# Shaping an antibody against a bacterial zinc finger protein

A site built from loops and short helical stretches poses a mixed chemical problem. Its polar groups give up water when covered and need new partners, while its nonpolar side chains need a close fit. Here that surface belongs to a bacterial CHC2-type zinc finger domain-containing protein, possibly just one domain of it, and the binder is an antibody Fv.

Target sequence: MIEAPWTDAQVENLNRWQQSGHVHPFTCPNHHDASRVLIAKPDGWHCPGCEYTQTWAHAGMVLGPPPDPFQGLRR

Starting antibody: VH: QVQLQESGGGLVNLGGSMTLSCVASGFTLSDSTLSWVRQTPEKTLELVAAILAGNGRTYYPDTLKGRVTISRDNAKKTLYLQMSSLNFEDTALYYCARDDFDPPYSLYWGQGTTVTVSS VL: DIELTQSPPSLPVSLGDQVSISCRSSQSVEDFFGNEMLHWYLQKPGQSPKLVIYKVSNRDSGVPDRFSGSGSGTDFTLKISRVAAEDLGLYFCSQNVHPIITFGSGTKLEIK

The predicted pose of the binder on its target:
Amino acid sequence: MIEAPWTDAQVENLNRWQQSGHVHPFTCPNHHDASRVLIAKPDGWHCPGCEYTQTWAHAGMVLGPPPDPFQGLRR
Amino acid sequence: QVQLQESGGGLVNLGGSMTLSCVASGFTLSDSTLSWVRQTPEKTLELVAAILAGNGRTYYPDTLKGRVTISRDNAKKTLYLQMSSLNFEDTALYYCARDDFDPPYSLYWGQGTTVTVSS
Amino acid sequence: DIELTQSPPSLPVSLGDQVSISCRSSQSVEDFFGNEMLHWYLQKPGQSPKLVIYKVSNRDSGVPDRFSGSGSGTDFTLKISRVAAEDLGLYFCSQNVHPIITFGSGTKLEIK
Repeated sequence: MIEAPWTDAQVENLNRWQQSGHVHPFTCPNHHDASRVLIAKPDGWHCPGCEYTQTWAHAGMVLGPPPDPFQGLRR
Repeated sequence: QVQLQESGGGLVNLGGSMTLSCVASGFTLSDSTLSWVRQTPEKTLELVAAILAGNGRTYYPDTLKGRVTISRDNAKKTLYLQMSSLNFEDTALYYCARDDFDPPYSLYWGQGTTVTVSS
Repeated sequence: DIELTQSPPSLPVSLGDQVSISCRSSQSVEDFFGNEMLHWYLQKPGQSPKLVIYKVSNRDSGVPDRFSGSGSGTDFTLKISRVAAEDLGLYFCSQNVHPIITFGSGTKLEIK
């Protein structure tokens, strides 16, 4: 795992992971109706719908999402 | 609490077109991958279309590509399926489904709406 | 696409029997985090599918402990000890490791 603070490049890659759609995003554990898809900032993950934060990320995520395996099925 | 309610089914002529709707509540539509899954009269389940969380990329099986379109309206909390050039193989019970990225990480199913293609 | 081969297609039983249903995937159903995204649903007549087992072996809330799931890699099993009347219906395995979800062909659990 990789502890915050993260570089700007790592933050960008983490947010690309969250927005890619072909991998499961990292989500807030709290139950609420607002979005629970975490947003990466230099100091860690932040929930857009509550006060939840997390200061570590899985090491592979800082490189961005894997290639989309379903590219041939897209419009 | 998550709720999905399909509508728009019914009898449709061979070669015709129709649009199915799924009104959703209890979550932000763009946080989830949403799908239309149909169950044939033989009870086989198959994906008809999917729209990805976030960017809204769409997926279609090759056999349906070109004649189905999935879309969402986040403001109305509604998922749509447009189908054209309907044939007898499209007769099925159509479910709206939410791919839940949280525990239990499984599909949440609506109640379904029936499409019957007749000549 | 990840194909799911489910067997048997039909399981005639007596109440109280122990049964097993098999689901085999054409490739790994493991996500980036190491979760095996293989699930089991029961569809009773006139109803939508309901979750029974998620991520191979975890019972959904309210599912009795006579249901158990097992397996790894590409071979997965749903086991029902002491089949009850409310367990009858159509069982499906399903995977959602990727956005293109797929389903097994179904197993009808019915009285002999």

Every structure and outcome here is a computer prediction, with no laboratory measurement behind it. Numbering runs sequentially along each chain, and antibody residues are marked heavy-chain or light-chain. Each variant is built on and compared with the current lead, initially the starting antibody, which the model cannot place reliably.

## Heavy-chain A53→Q and T58→Y

What happens when these two small CDR-H2 residues grow? The variant comes out far ahead in the prediction and becomes the current lead. A defined complex appears, with heavy-chain Q53 hydrogen bonding to the backbone of target Q18. Heavy-chain Y58 lies against target R74 and R75 and pairs its backbone with that of R74. Longer reach may help, but neither change can take the credit alone.

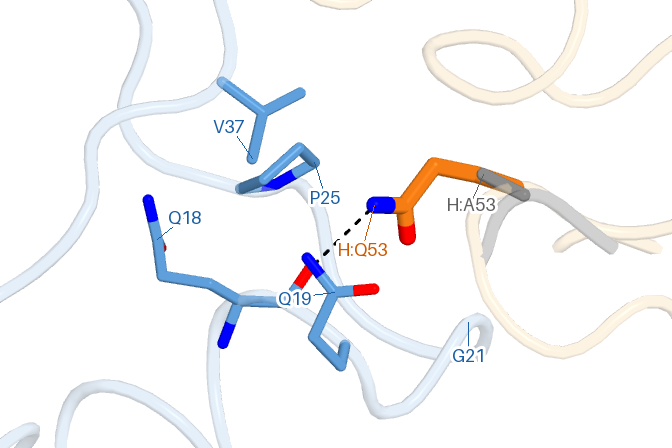
Heavy-chain A53→Q near target Q18, Q19, G21, P25 and V37, with the old side chain gray, the new one orange and the target blue. Here and below, any dashes link polar atoms that lie close in one sampled model; the discussion ignores those that don't recur across predictions.

## Heavy-chain T28→S and light-chain I100→L

How do conservative swaps in CDR-H1 and CDR-L3 fare? The calculation disfavors them. Heavy-chain T28 hydrogen bonded to the backbone of target D33 and S35, whereas serine only grazes that loop. Light-chain L100 touches target F70 as isoleucine did. Target D68 also trades its salt bridge with heavy-chain R57 for hydrogen bonds, so the cost may be spread across the interface.

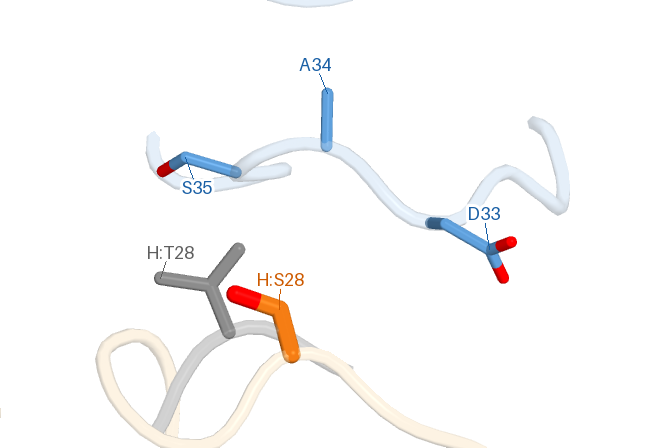
Heavy-chain T28→S beside target D33, A34 and S35.

## Heavy-chain F27→M, D31→P and G56→K, with light-chain F32→L

What follows from changing CDR-H1, CDR-H2 and CDR-L1 together? This variant falls far behind in the prediction, with no reliable placement. Heavy-chain F27 and G56 had little or no contact, but heavy-chain D31 hydrogen bonded to target S35 and the R36 backbone, which proline's side chain cannot do. Light-chain F32 rested on target W17 and G60. Either loss could matter.

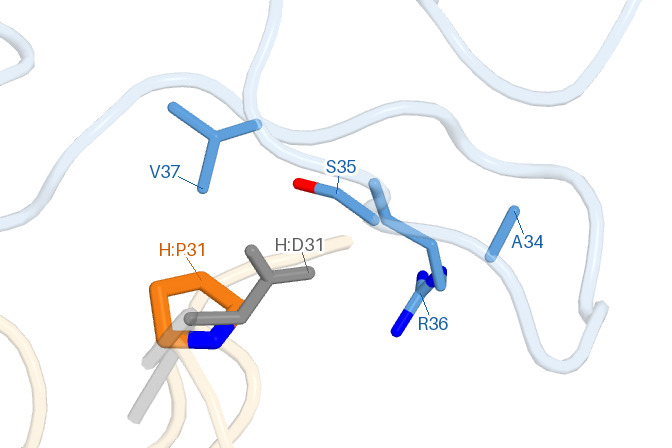
Heavy-chain D31→P with target A34, S35, R36 and V37.

## Heavy-chain N55→V and F101→W, with light-chain D31→A and F32→L

How does this set, spanning CDR-H2, CDR-H3 and CDR-L1, compare? It is strongly disfavored by the calculation, and the docking becomes uncertain. Valine lacks the amide with which heavy-chain N55 bonded to the target S20 backbone. Tryptophan may crowd target H24 and P25, where heavy-chain F101 sat. Light-chain D31 only brushed target H24, but the light-chain F32 ring is removed again.

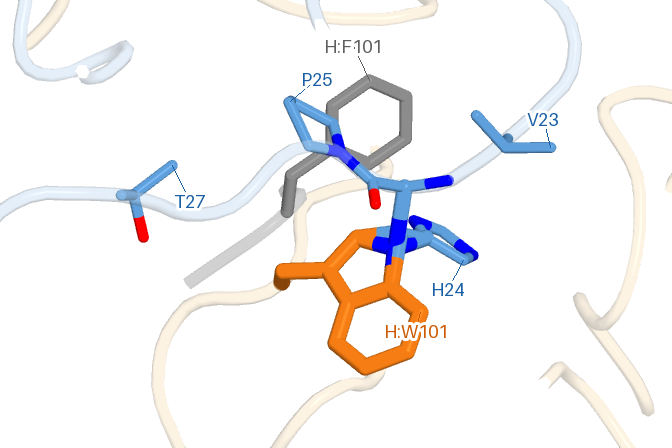
Heavy-chain F101→W near target V23, H24, P25 and T27.

## Heavy-chain L52→K and D102→H

What does shifting the charge of CDR-H2 and CDR-H3 do? The pair comes out far behind in the prediction, without a dependable complex. Heavy-chain L52 nestled against target G21 and L73, an awkward setting for lysine's charge. Heavy-chain D102 formed a salt bridge with target R36 and a hydrogen bond with T27, and histidine cannot supply its negative charge. Both are plausible causes.

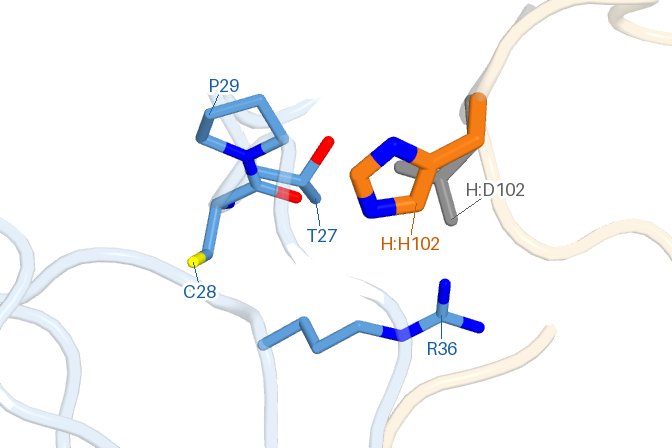
Heavy-chain D102→H by target T27, C28, P29 and R36.

## Heavy-chain R57→V and D102→L, with light-chain F33→L and P99→L

How do aliphatic replacements across four loops perform? The calculation heavily disfavors them and settles on no arrangement. Heavy-chain R57 (CDR-H2) and D102 (CDR-H3) can no longer form salt bridges with target D68 and R36, respectively. Light-chain F33 (CDR-L1) had covered target W17, H58 and M61, and light-chain P99 (CDR-L3) had met target H22 and F70. The blame cannot be divided.

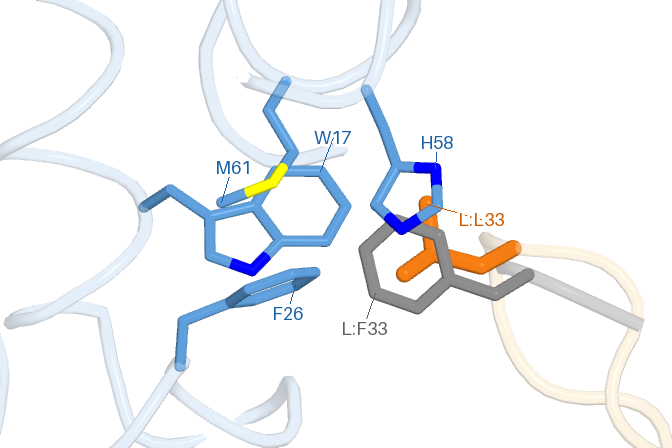
Light-chain F33→L among target W17, F26, H58 and M61.

## Light-chain I100→F

What does an aromatic ring do at this CDR-L3 position? It comes out behind in the prediction. Like isoleucine, it touches target F70, so it gains no new partner. Other contacts form nearby, but heavy-chain R57 loses its salt bridge with target D68, possibly outweighing them.

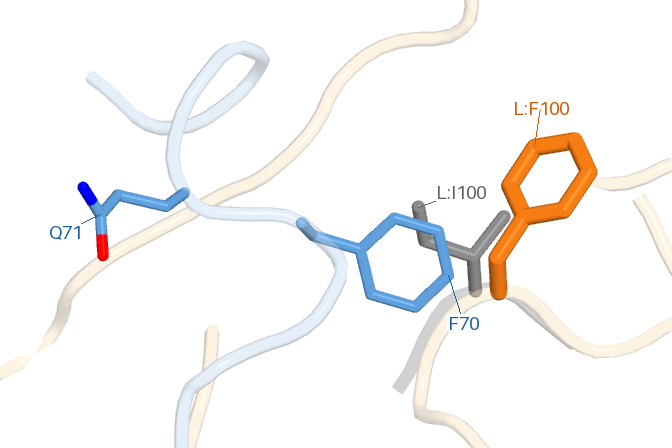
Light-chain I100→F next to target F70 and Q71.

## Heavy-chain T28→Y, Y58→T and F101→L, with light-chain H98→Y

What comes of redistributing aromatic rings among the loops? The variant is favored by the calculation, and all four changes carry forward. In CDR-H1, heavy-chain Y28 trades threonine's hydrogen bonds for packing against target A34 and S35. Heavy-chain L101 meets target T27 instead of H24 and P25, while light-chain Y98 in CDR-L3 shifts from target F70 to H22, V23 and H24. The restored heavy-chain T58 only skims target R74, so tyrosine there is dispensable in this combination.

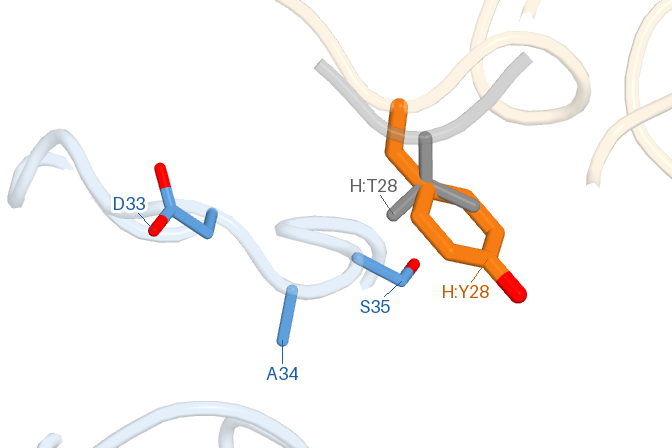
Heavy-chain T28→Y alongside target D33, A34 and S35.

## Heavy-chain T33→D, Q53→L and G54→A, with light-chain Y98→N

How does this mix of CDR-H1, CDR-H2 and CDR-L3 changes fare? It lands behind in the prediction, and the antibody shifts. Heavy-chain L53 touches target V37 but cannot keep glutamine's bond to the target Q18 backbone. Heavy-chain residues 33 and 54 make little contact before or after. Light-chain N98 leaves target H22–H24 for F70, and heavy-chain D31 switches from target S35 to H31. Lost polar anchoring may explain the slide.

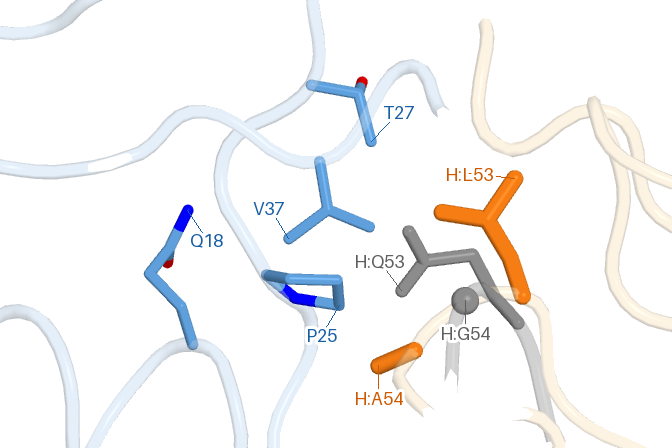
Heavy-chain Q53→L and G54→A near target Q18, P25, T27 and V37, with the old binder overlaid on the new pose.

## Heavy-chain D31→E

What difference does an extra methylene make in CDR-H1? The calculation disfavors it sharply, and no trustworthy placement remains. Aspartate fitted against target S35 and V37 while hydrogen bonding to S35 and the R36 backbone. Glutamate keeps the charge, so exact reach probably matters here.

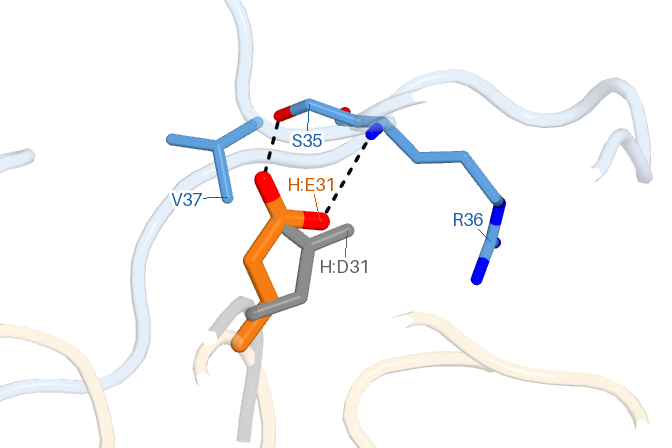
Heavy-chain D31→E facing target S35, R36 and V37.

## Light-chain Y98→T

What if this CDR-L3 side chain shrinks? It comes out about level in the prediction and is not kept. Threonine gives up target H22, V23 and H24 and just brushes P69. Light-chain P99 picks up target H22, perhaps compensating.

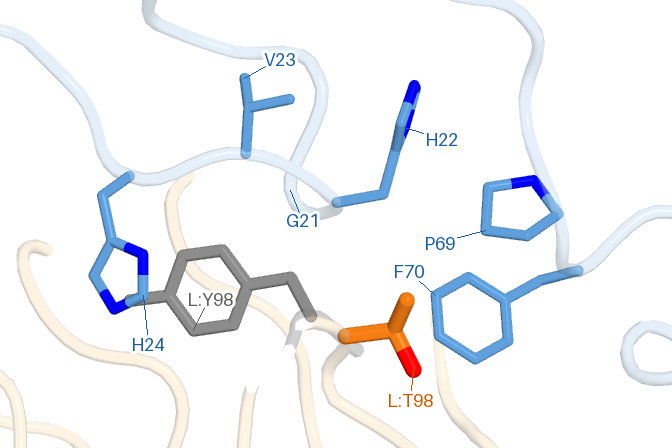
Light-chain Y98→T with target G21, H22, V23, H24, P69 and F70.

## Light-chain P99→S

How does serine compare with proline next door? It is favored by the calculation and joins the current lead. Proline leaned on target F70, whereas serine hydrogen bonds to the target G21 backbone. Light-chain Y98 also gains target P69, and heavy-chain Y59 gains target L73. A hydroxyl and a freer backbone may let CDR-L3 settle better.

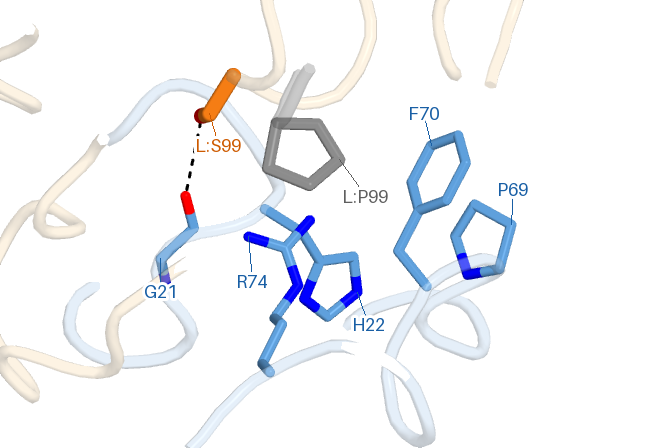
Light-chain P99→S near target G21, H22, P69, F70 and R74.

## Heavy-chain G54→T

What does adding a side chain here in CDR-H2 do? The prediction is essentially unchanged, so glycine stays. Threonine makes fuller contact with target Q19, but heavy-chain Q53 swaps its backbone partner from target Q18 to V23, and heavy-chain R57 leaves target R74. Gains and losses appear to cancel.

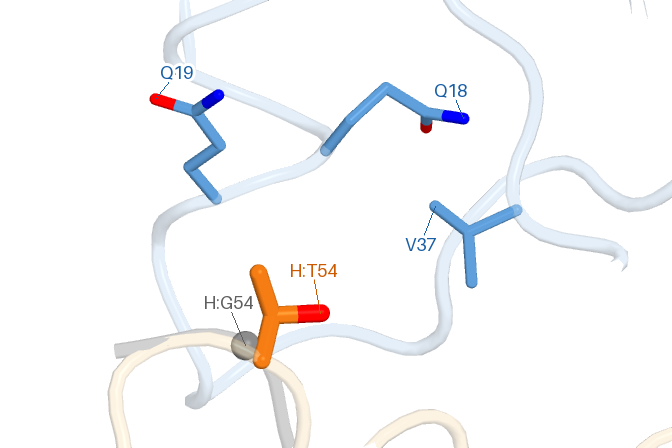
Heavy-chain G54→T by target Q18, Q19 and V37.

## Light-chain I100→F, beside S99

How does this change fare on the current lead? It comes out ahead in the prediction and is kept. Where isoleucine touched only target F70, the ring reaches L73 too. Heavy-chain R57 again loses target D68, but now bonds to the R74 backbone and sheds a close approach between their positive charges. The intervening changes probably gave the ring a more suitable setting.

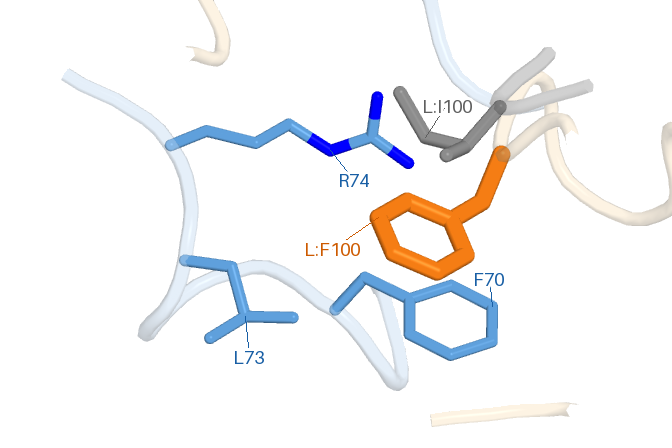
Light-chain I100→F with target F70, L73 and R74.

## Light-chain Y98→V

What does valine do at this CDR-L3 position? It is strongly disfavored by the calculation. Tyrosine spanned target H22, V23, P69 and F70, with its backbone bonded to R74. Valine keeps only F70, and CDR-H2 loses bonds to target G21 and R74. Since similarly sized threonine was tolerated earlier, the remodeled loop may now depend on the ring, or valine's lack of a hydroxyl may matter.

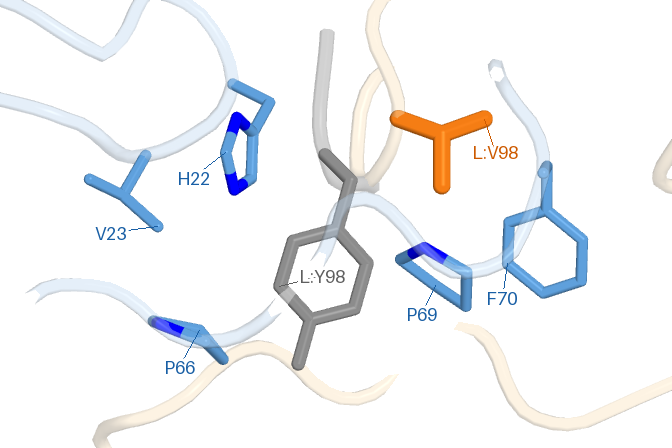
Light-chain Y98→V among target H22, V23, P66, P69 and F70.

## What this target wants

The best design carries heavy-chain T28→Y, A53→Q and F101→L with light-chain H98→Y, P99→S and I100→F. It comes out far ahead of the start in the prediction, with a confidently modeled interface, though real binding is unknown.

Its sequence: VH: QVQLQESGGGLVNLGGSMTLSCVASGFYLSDSTLSWVRQTPEKTLELVAAILQGNGRTYYPDTLKGRVTISRDNAKKTLYLQMSSLNFEDTALYYCARDDLDPPYSLYWGQGTTVTVSS VL: DIELTQSPPSLPVSLGDQVSISCRSSQSVEDFFGNEMLHWYLQKPGQSPKLVIYKVSNRDSGVPDRFSGSGSGTDFTLKISRVAAEDLGLYFCSQNVYSFITFGSGTKLEIK

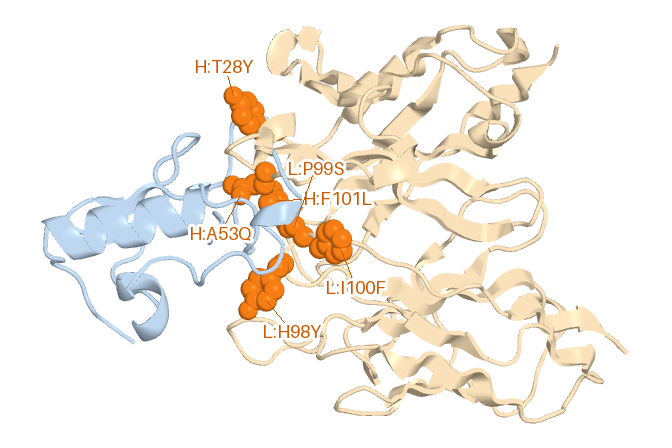
The final complex, with the target pale blue, the antibody pale orange and side chains that differ from the start as orange spheres.

The predictions favor acids around target S35 and R36: a short aspartate at heavy-chain 31 and a salt-bridging one at 102. They favor polar side chains facing exposed target backbone, with heavy-chain Q53 and N55 and light-chain S99 along Q18–G21, and heavy-chain R57 at Q71 and R74.

For packing, they favor light-chain F32 and F33 at target W17, and light-chain Y98 and F100 across target H22, V23, F70 and L73. Heavy-chain Y28, L52 and L101 complete the fit, though these, like many of the preferences, were tested only in combination.

The predictions argue against lengthening heavy-chain D31 or putting valine at light-chain 98 in the final loop, and more tentatively against removing the heavy-chain D102 charge or the CDR-L1 rings. They favor phenylalanine at light-chain 100 only in the later setting, so a rejected change can deserve another try once its neighbors differ.